# Tuning a nanobody against a Salinisphaera DUF86 protein

The target is a DUF86 domain-containing protein from Salinisphaera, possibly a single domain of it. The site covers two helical stretches, roughly L13 to V23 and L95 to E107, plus loop residues V24 to Q26 and R67.

Target sequence: MTRRPETYIYDALQAANAIEAFVVGQGYADYQESALLRSAVERQFEIIGEALNRLRQLDVELFARVRGGRQAIGLRNILIHGYASVDDAIVWATLEQDLPLMQVDLETLIASNPSDQ

Starting nanobody: QVQLQESGGGLVQTGGSLRLSCKASGRTSNIRAMAWSRQAPGKQREFVASIASYGDDTYYSGSVKGRFTVSRDNAKETVYLQMNDLKPEDSAVYYCAARVVIVTGSRATRTDYWGRGTQVTVSS

Modelled complex:
Amino acid sequence: MTRRPETYIYDALQAANAIEAFVVGQGYADYQESALLRSAVERQFEIIGEALNRLRQLDVELFARVRGGRQAIGLRNILIHGYASVDDAIVWATLEQDLPLMQVDLETLIASNPSDQ
Amino acid sequence: QVQLQESGGGLVQTGGSLRLSCKASGRTSNIRAMAWSRQAPGKQREFVASIASYGDDTYYSGSVKGRFTVSRDNAKETVYLQMNDLKPEDSAVYYCAARVVIVTGSRATRTDYWGRGTQVTVSS
């Protein structure tokens, strides 16, 4: 089943924005102390990584325009294989360092390739 | 460089309703999400509700889901918290927060701004 690239871009952006809404006003210490927050954030990174992995398979040049995309795919792979031992610092670093860049690039791609049909 | 101003707090009886407002001013175009948190005396500040700037998706803590509704009026740069069926345990100072993300070149700067808070007191 083939989906359009815009679907994966939208899914990744929606999940990225969910993470920002979960963590607004919270720092790493809050993240470390809340299993609920960690589970919510991890689930969204799994969604982001899956969506970007599918975007890469469908249109590698479009995927290459998303900064942090490889890191997000790598994080997803860690999350699905390391459920009991996931390093919170790695997830938080991805959130701090890669997520904002991904969001801007995903927004730019949606604005440049609207699925307004 | 974002300022947040909460309003709408007050005293209300159990079962009553209040609507809180948080008006954002300054450089608001880079706000990615806004949230409400609350802090009761002797307790840690806790998440209440949030709204993402993209898609207007909303999220709630379990203790308020079904009773509280967060919404946004982008024209007024204001986020609201409609609080229904209030309980004494909802008594707290309610704070508005905004996450601002600025990307310049390959660099991202992330800052959370907080309001001063507004008191909500629910009497039995």

Numbering runs sequentially along each chain rather than following an antibody scheme. Every structure and outcome here is computed, and none is measured. Each design makes substitutions in the baseline, the best nanobody so far.

## Design 1: D57F and R99K

In the binder's CDR2, D57 only grazes target Q14. In CDR3, R99 forms a salt bridge with target E20 and rests on V23 and V24.

The pair comes out ahead in the prediction and becomes the baseline. F57 covers target A18, A21 and F22, partly taking over from binder Y59, while K99 keeps the valines but loses the bridge. Added nonpolar packing may help, though neither substitution is isolated.

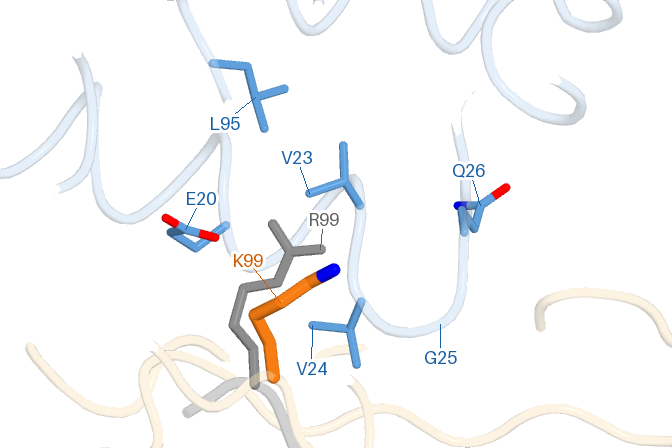
R99K near target E20, V23 and V24, with the old side chain gray, the new one orange and target residues blue. Throughout, dashed lines are the polar contacts of just the one model drawn; the text counts only contacts that most of the models share.

## Design 2: R32G, A52L and S106I

R32 in CDR1 lies against target E20 and Q103 and pairs with E107. Binder A52 touches target N17, and CDR3's S106 skims target R67 and L101.

The modelled interface deteriorates sharply. G32 holds no steady contact, L52 adds target A21, and I106 stays peripheral. Losing the arginine is a plausible cause, but crowding by L52 could contribute.

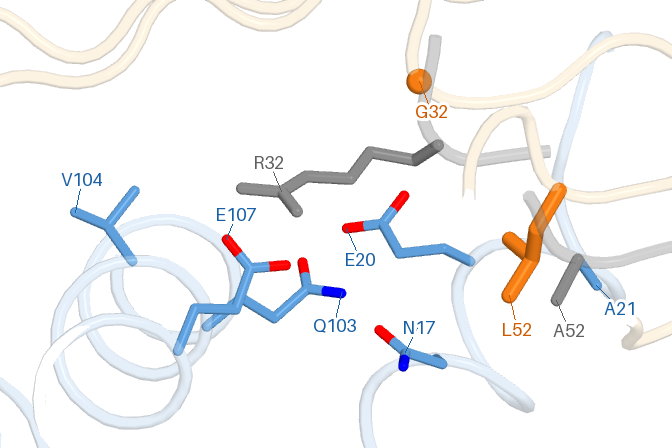
A52L and R32G beside target N17, E20, A21, Q103 and E107.

## Design 3: K99L

Binder K99 rests on target V23 and V24.

This substitution is predicted to be advantageous and is carried forward. L99 packs against target E20 and V24, and binder A33 shifts from target A21 to V24. Leucine probably suits the valine and the nonpolar stem of E20 without bringing a charge that needs solvating.

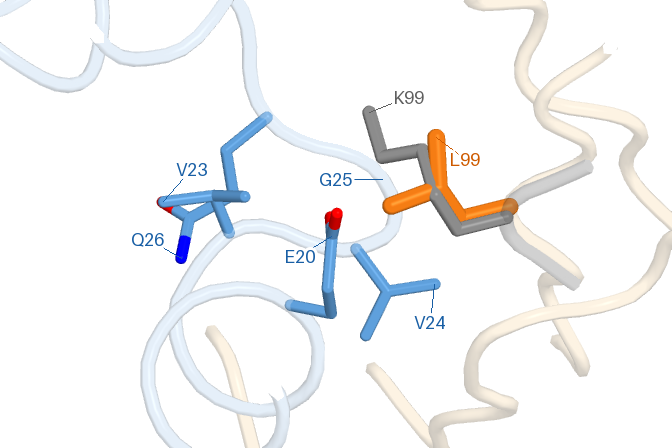
K99L beside target E20, V23 and V24.

## Design 4: Y59F and A98V

Y59 in CDR2 leans on target F22, and A98 in CDR3 hardly reaches target V24.

The prediction is essentially unchanged, so the baseline stays. Both new residues keep the old contacts, suggesting that the tyrosine's hydroxyl is dispensable.

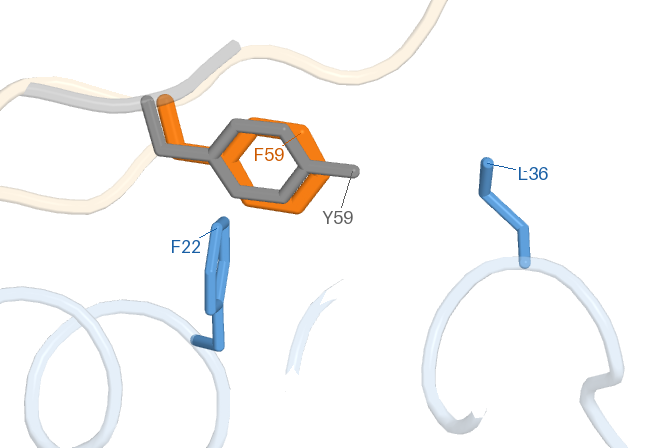
Y59F with target F22 and L36.

## Design 5: Y54L and S106Y

In the baseline, CDR2's Y54 only brushes target N17, and binder S106 sits at the margin by target R67 and L101.

The pair is predicted to be tolerated, with no gain, and is not kept. L54 reaches target E107 and Y106 meets R67, while binder R32 loses target Q103. These edge contacts may simply be worth little.

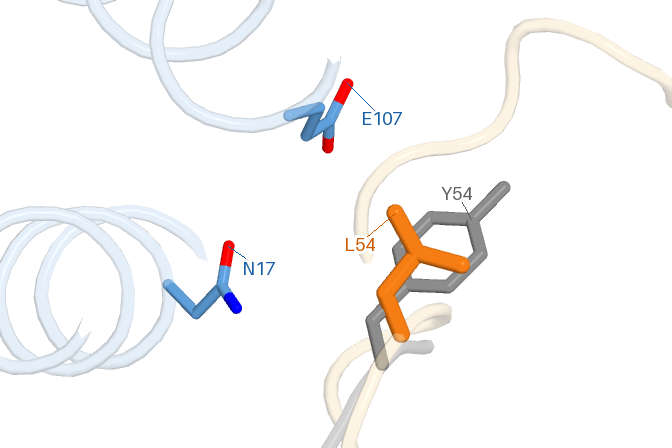
Y54L near target N17 and E107.

## Design 6: L99R and V103I

Binder L99 contacts target E20 and V24. Further along CDR3, V103 lies on target P100 and V104.

This design is predicted to bind worse. R99 regains its salt bridge to target E20, I103 trades target P100 for L101, and binder R32 lets go of Q103. The bridge may not repay the cost of tucking a charge beside V24, although V103I could share the blame.

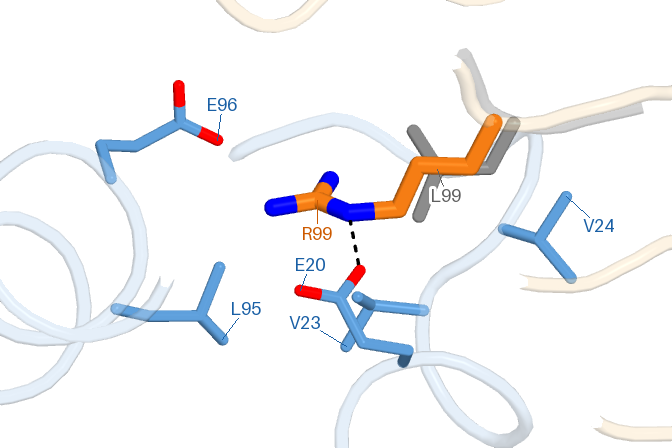
L99R beside target E20, V23 and V24.

## Design 7: Y59D and L99Y

Binder Y59 sits against target F22, and binder L99 against target E20 and V24.

The design comes out far behind in the prediction. D59 still meets F22 and Y99 adds V23, but binder R32 and A33 lose target Q103 and V24, respectively. A carboxylate is a poor partner for phenylalanine, and a ring at 99 may displace CDR1; either could be responsible.

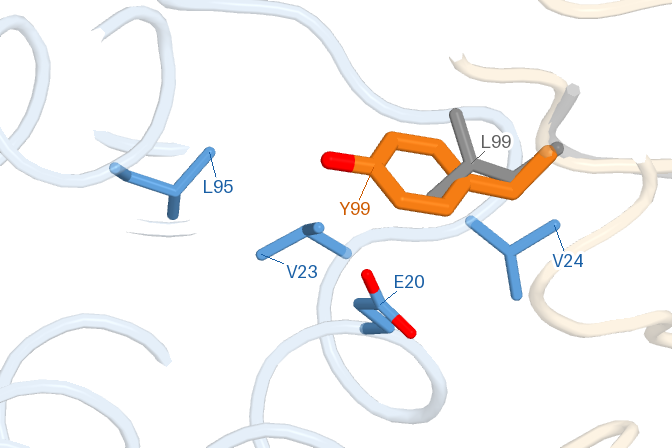
L99Y among target E20, V23, V24 and L95.

## Design 8: S106T

Binder S106 makes only glancing contact with target R67 and L101.

The prediction holds level, and the baseline stands. T106 is just as marginal, so its extra methyl apparently finds nothing to fill.

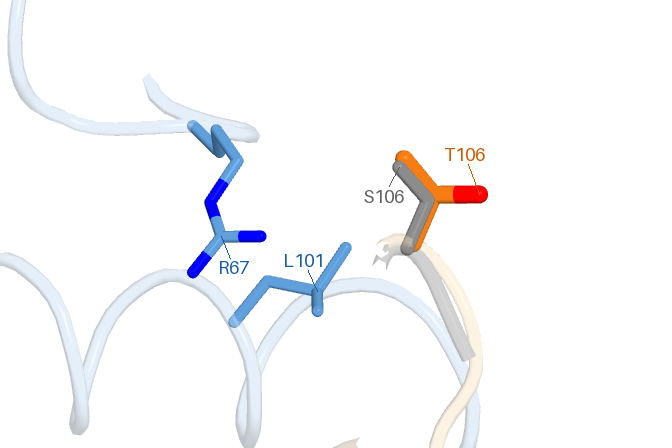
S106T near target R67 and L101.

## Design 9: Y59F and L99H

The ring of binder Y59 meets target F22, while binder L99 covers target E20 and V24.

Predicted binding is much worse. F59 keeps its contact, H99 hydrogen-bonds to E20 and still touches V24, and binder D112 stops packing against target G25. Since Y59F was tolerated in design 4, the polar histidine ring is the likelier cause.

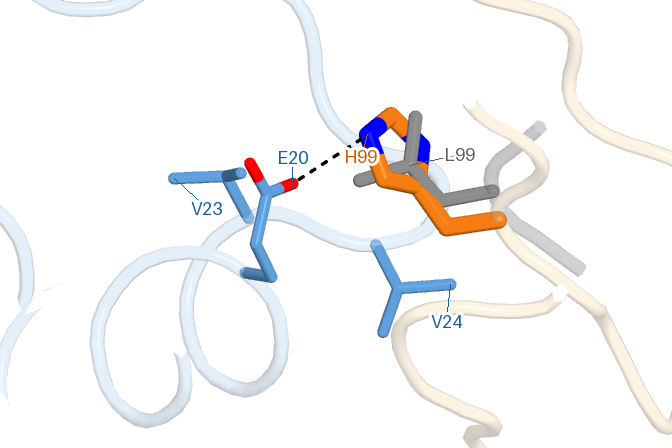
L99H beside target E20, V23 and V24.

## Design 10: R107Y and R110K

Both positions are in CDR3. R107 grazes target L101, and in the baseline R110 forms a salt bridge with target E20 and touches E96.

The modelled interface is about as good as before, and neither substitution is kept. Y107 remains peripheral, and K110 lies along target L95 and E96. Binder R32 takes over the bridge to E20, which may compensate.

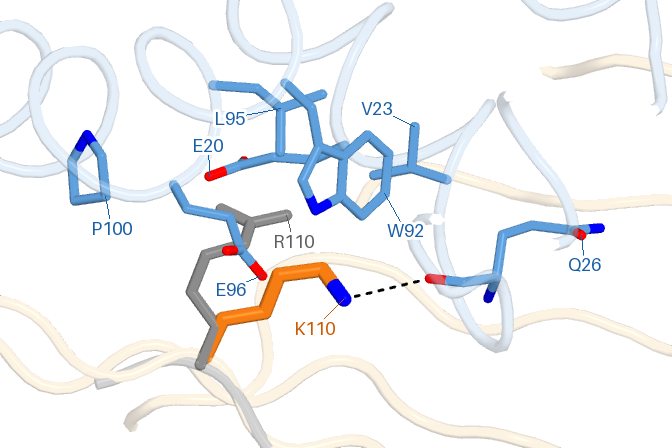
R110K near target E20, L95 and E96.

## Design 11: F57S, V101N and S106T

Binder F57 covers target A18, A21 and F22, binder V101 rests on target P100, and binder S106 skims target R67 and L101.

Together these are predicted to be neutral, leaving the baseline in place. S57 barely reaches target Q14, N101 keeps P100 and hydrogen-bonds to E20, and T106 changes little. Binder Y59 picks up target A18 and R32 bridges to E20, so neighbours may make up for the missing ring.

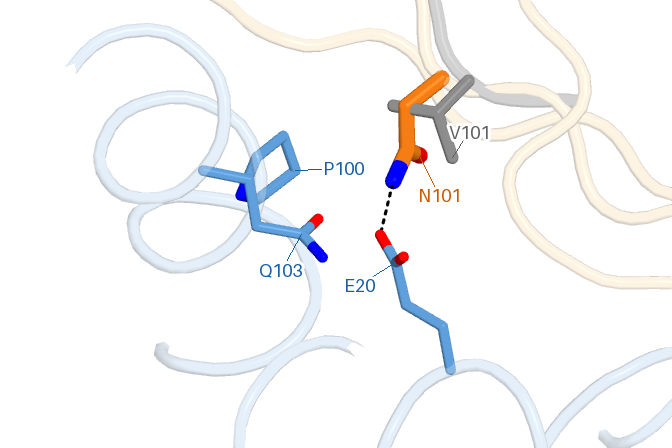
V101N with target E20, P100 and Q103.

## Design 12: Y54F

Binder Y54 is only lightly in touch with target N17.

The prediction barely moves, and tyrosine stays. F54 hydrogen-bonds to N17 through its backbone, an interaction that needs no particular side chain.

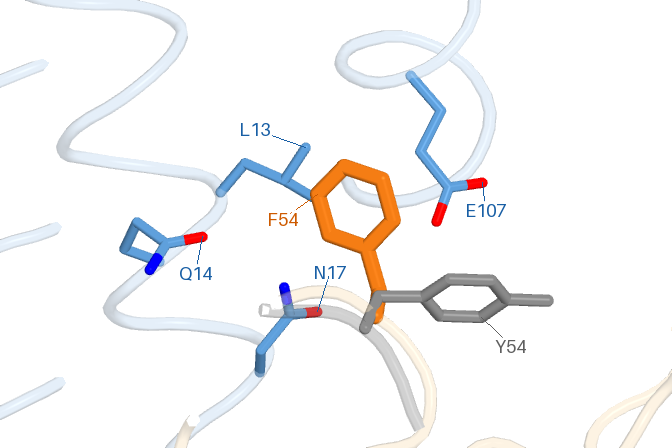
Y54F near target L13, Q14, N17 and E107.

## Design 13: A98L, R107T and R110Y

Binder A98 and R107 just brush target V24 and L101, respectively. Binder R110 pairs with target E20 and touches E96.

The modelled interface improves, making this the new baseline. Y110 hydrogen-bonds to E20 and packs against it and the target's L95, L99 and P100, while binder L98 and T107 stay marginal. Binder R32 gains bonds to target N17 and E20, though binder V103 and G105 lose their contacts. Tyrosine looks the likeliest contributor, offering a ring to the nonpolar patch and a hydroxyl to the acid, but it is not isolated here.

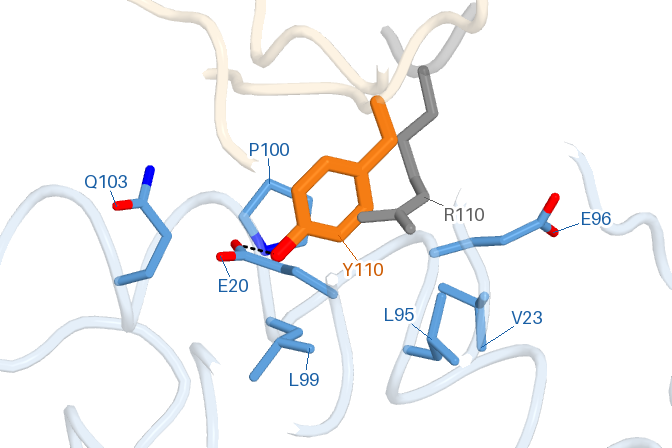
R110Y among target E20, L95, L99 and P100.

## Design 14: L99K and D112Y

Binder L99 sits on target E20 and V24, and CDR3's D112 hydrogen-bonds to the backbone of target G25.

The combination is predicted to be severely damaging. K99 forms a salt bridge with E20, and Y112 keeps the G25 bond and adds packing, but binder R32 loses its bonds to N17 and E20. Lysine already trailed leucine in design 3 and may compete with R32 for E20; the share of D112Y is unknown.

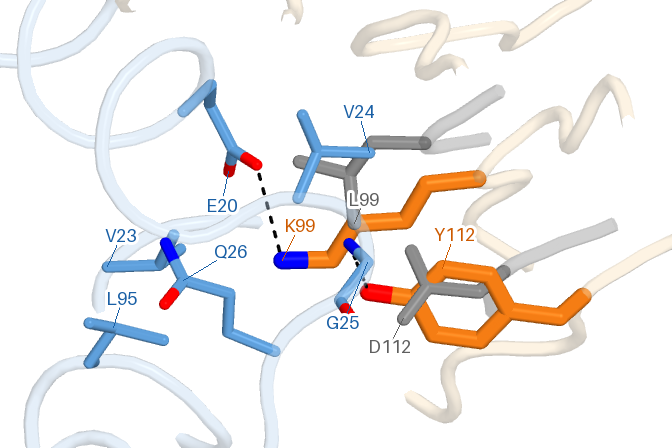
L99K and D112Y beside target E20, V24 and G25.

## Design 15: A33W and A108M

A33 in CDR1 nestles against target E20 and V24, and A108 in CDR3 against target P100 and L101.

The design falls far behind in the prediction. No reliable pose emerges, so its contacts cannot be read. Both alanines sit close to the target, and larger side chains, especially tryptophan, probably lack room.

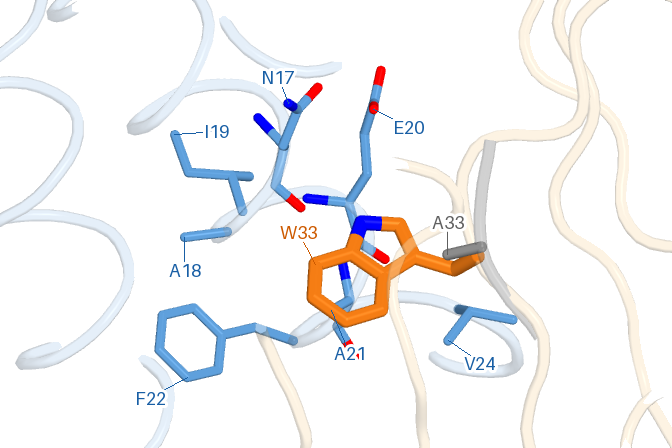
A33W laid onto the earlier design's pose, near target E20, A21 and V24.

## Design 16: R32L, A33I and Y54K

Binder R32 hydrogen-bonds to target N17 and Q103 and forms salt bridges with E20 and E107. Binder A33 touches target E20 and V24, and the backbone of binder Y54 bonds to N17.

This nanobody is predicted to bind much worse, and the model cannot place it with confidence. Leucine cannot supply arginine's polar bonds, and isoleucine may crowd position 33, but the individual effects are unresolved.

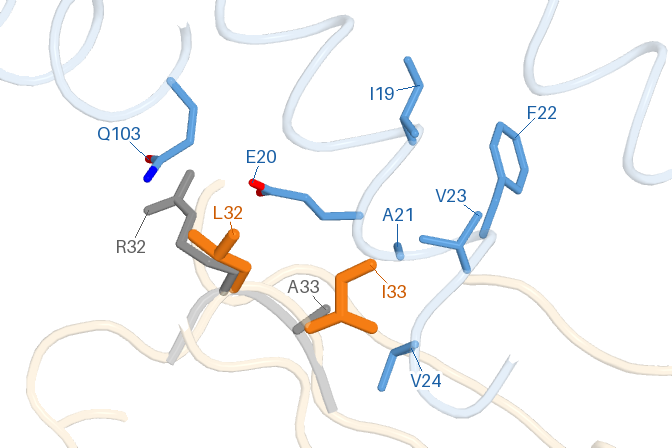
R32L and A33I laid onto the earlier design's pose, near target E20, V24 and Q103.

## Design 17: Y110K

Binder Y110 hydrogen-bonds to target E20 and covers the target's L95, L99 and P100.

Lysine comes out behind in the prediction and is not kept. K110 retains L95 and bonds to the backbone of target Q26, but leaves E20 and the rest of the patch. This lone substitution supports a real role for tyrosine in design 13.

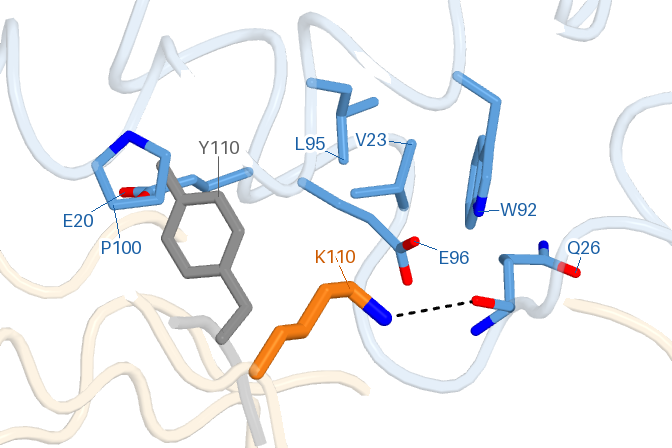
Y110K near target E20, Q26, L95 and P100.

## The resulting nanobody

The best overall is design 13, carrying D57F, A98L, R99L, R107T and R110Y relative to the start. It is predicted to bind far better than the starting nanobody, with a confidently modelled interface.

Final sequence: QVQLQESGGGLVQTGGSLRLSCKASGRTSNIRAMAWSRQAPGKQREFVASIASYGDFTYYSGSVKGRFTVSRDNAKETVYLQMNDLKPEDSAVYYCALLVVIVTGSTATYTDYWGRGTQVTVSS

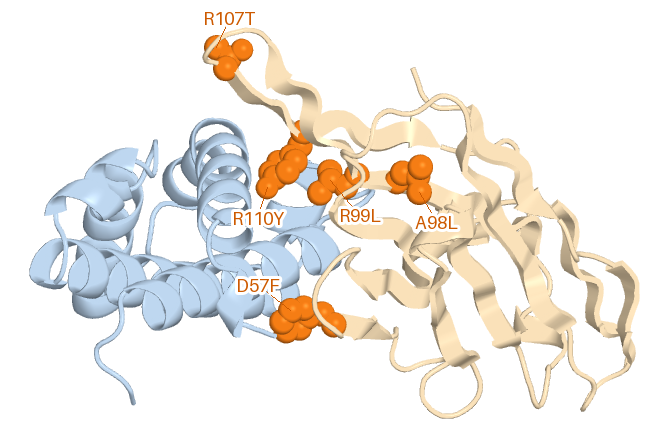
The final complex, with the target pale blue, the binder pale orange and side chains that differ from the start as orange spheres.

## What this target wants

The predictions favor surrounding target E20 with complementary side chains: leucine at binder 99, reaching target V24; tyrosine at binder 110, covering the target's L95, L99 and P100; and arginine at binder 32, linking target N17, E20, Q103 and E107. The first two are supported by single substitutions, while R32 is only ever replaced alongside other changes.

They also favor an aromatic ring at binder 59 against target F22, and small residues at binder 33 and probably 108. Binder 54, 57, 106 and 107 appear more forgiving.

Avoid charged or aromatic residues at binder 99, even when they bond to E20, along with bulk at 33 and loss of R32. Extra contacts alone do not reliably improve the prediction.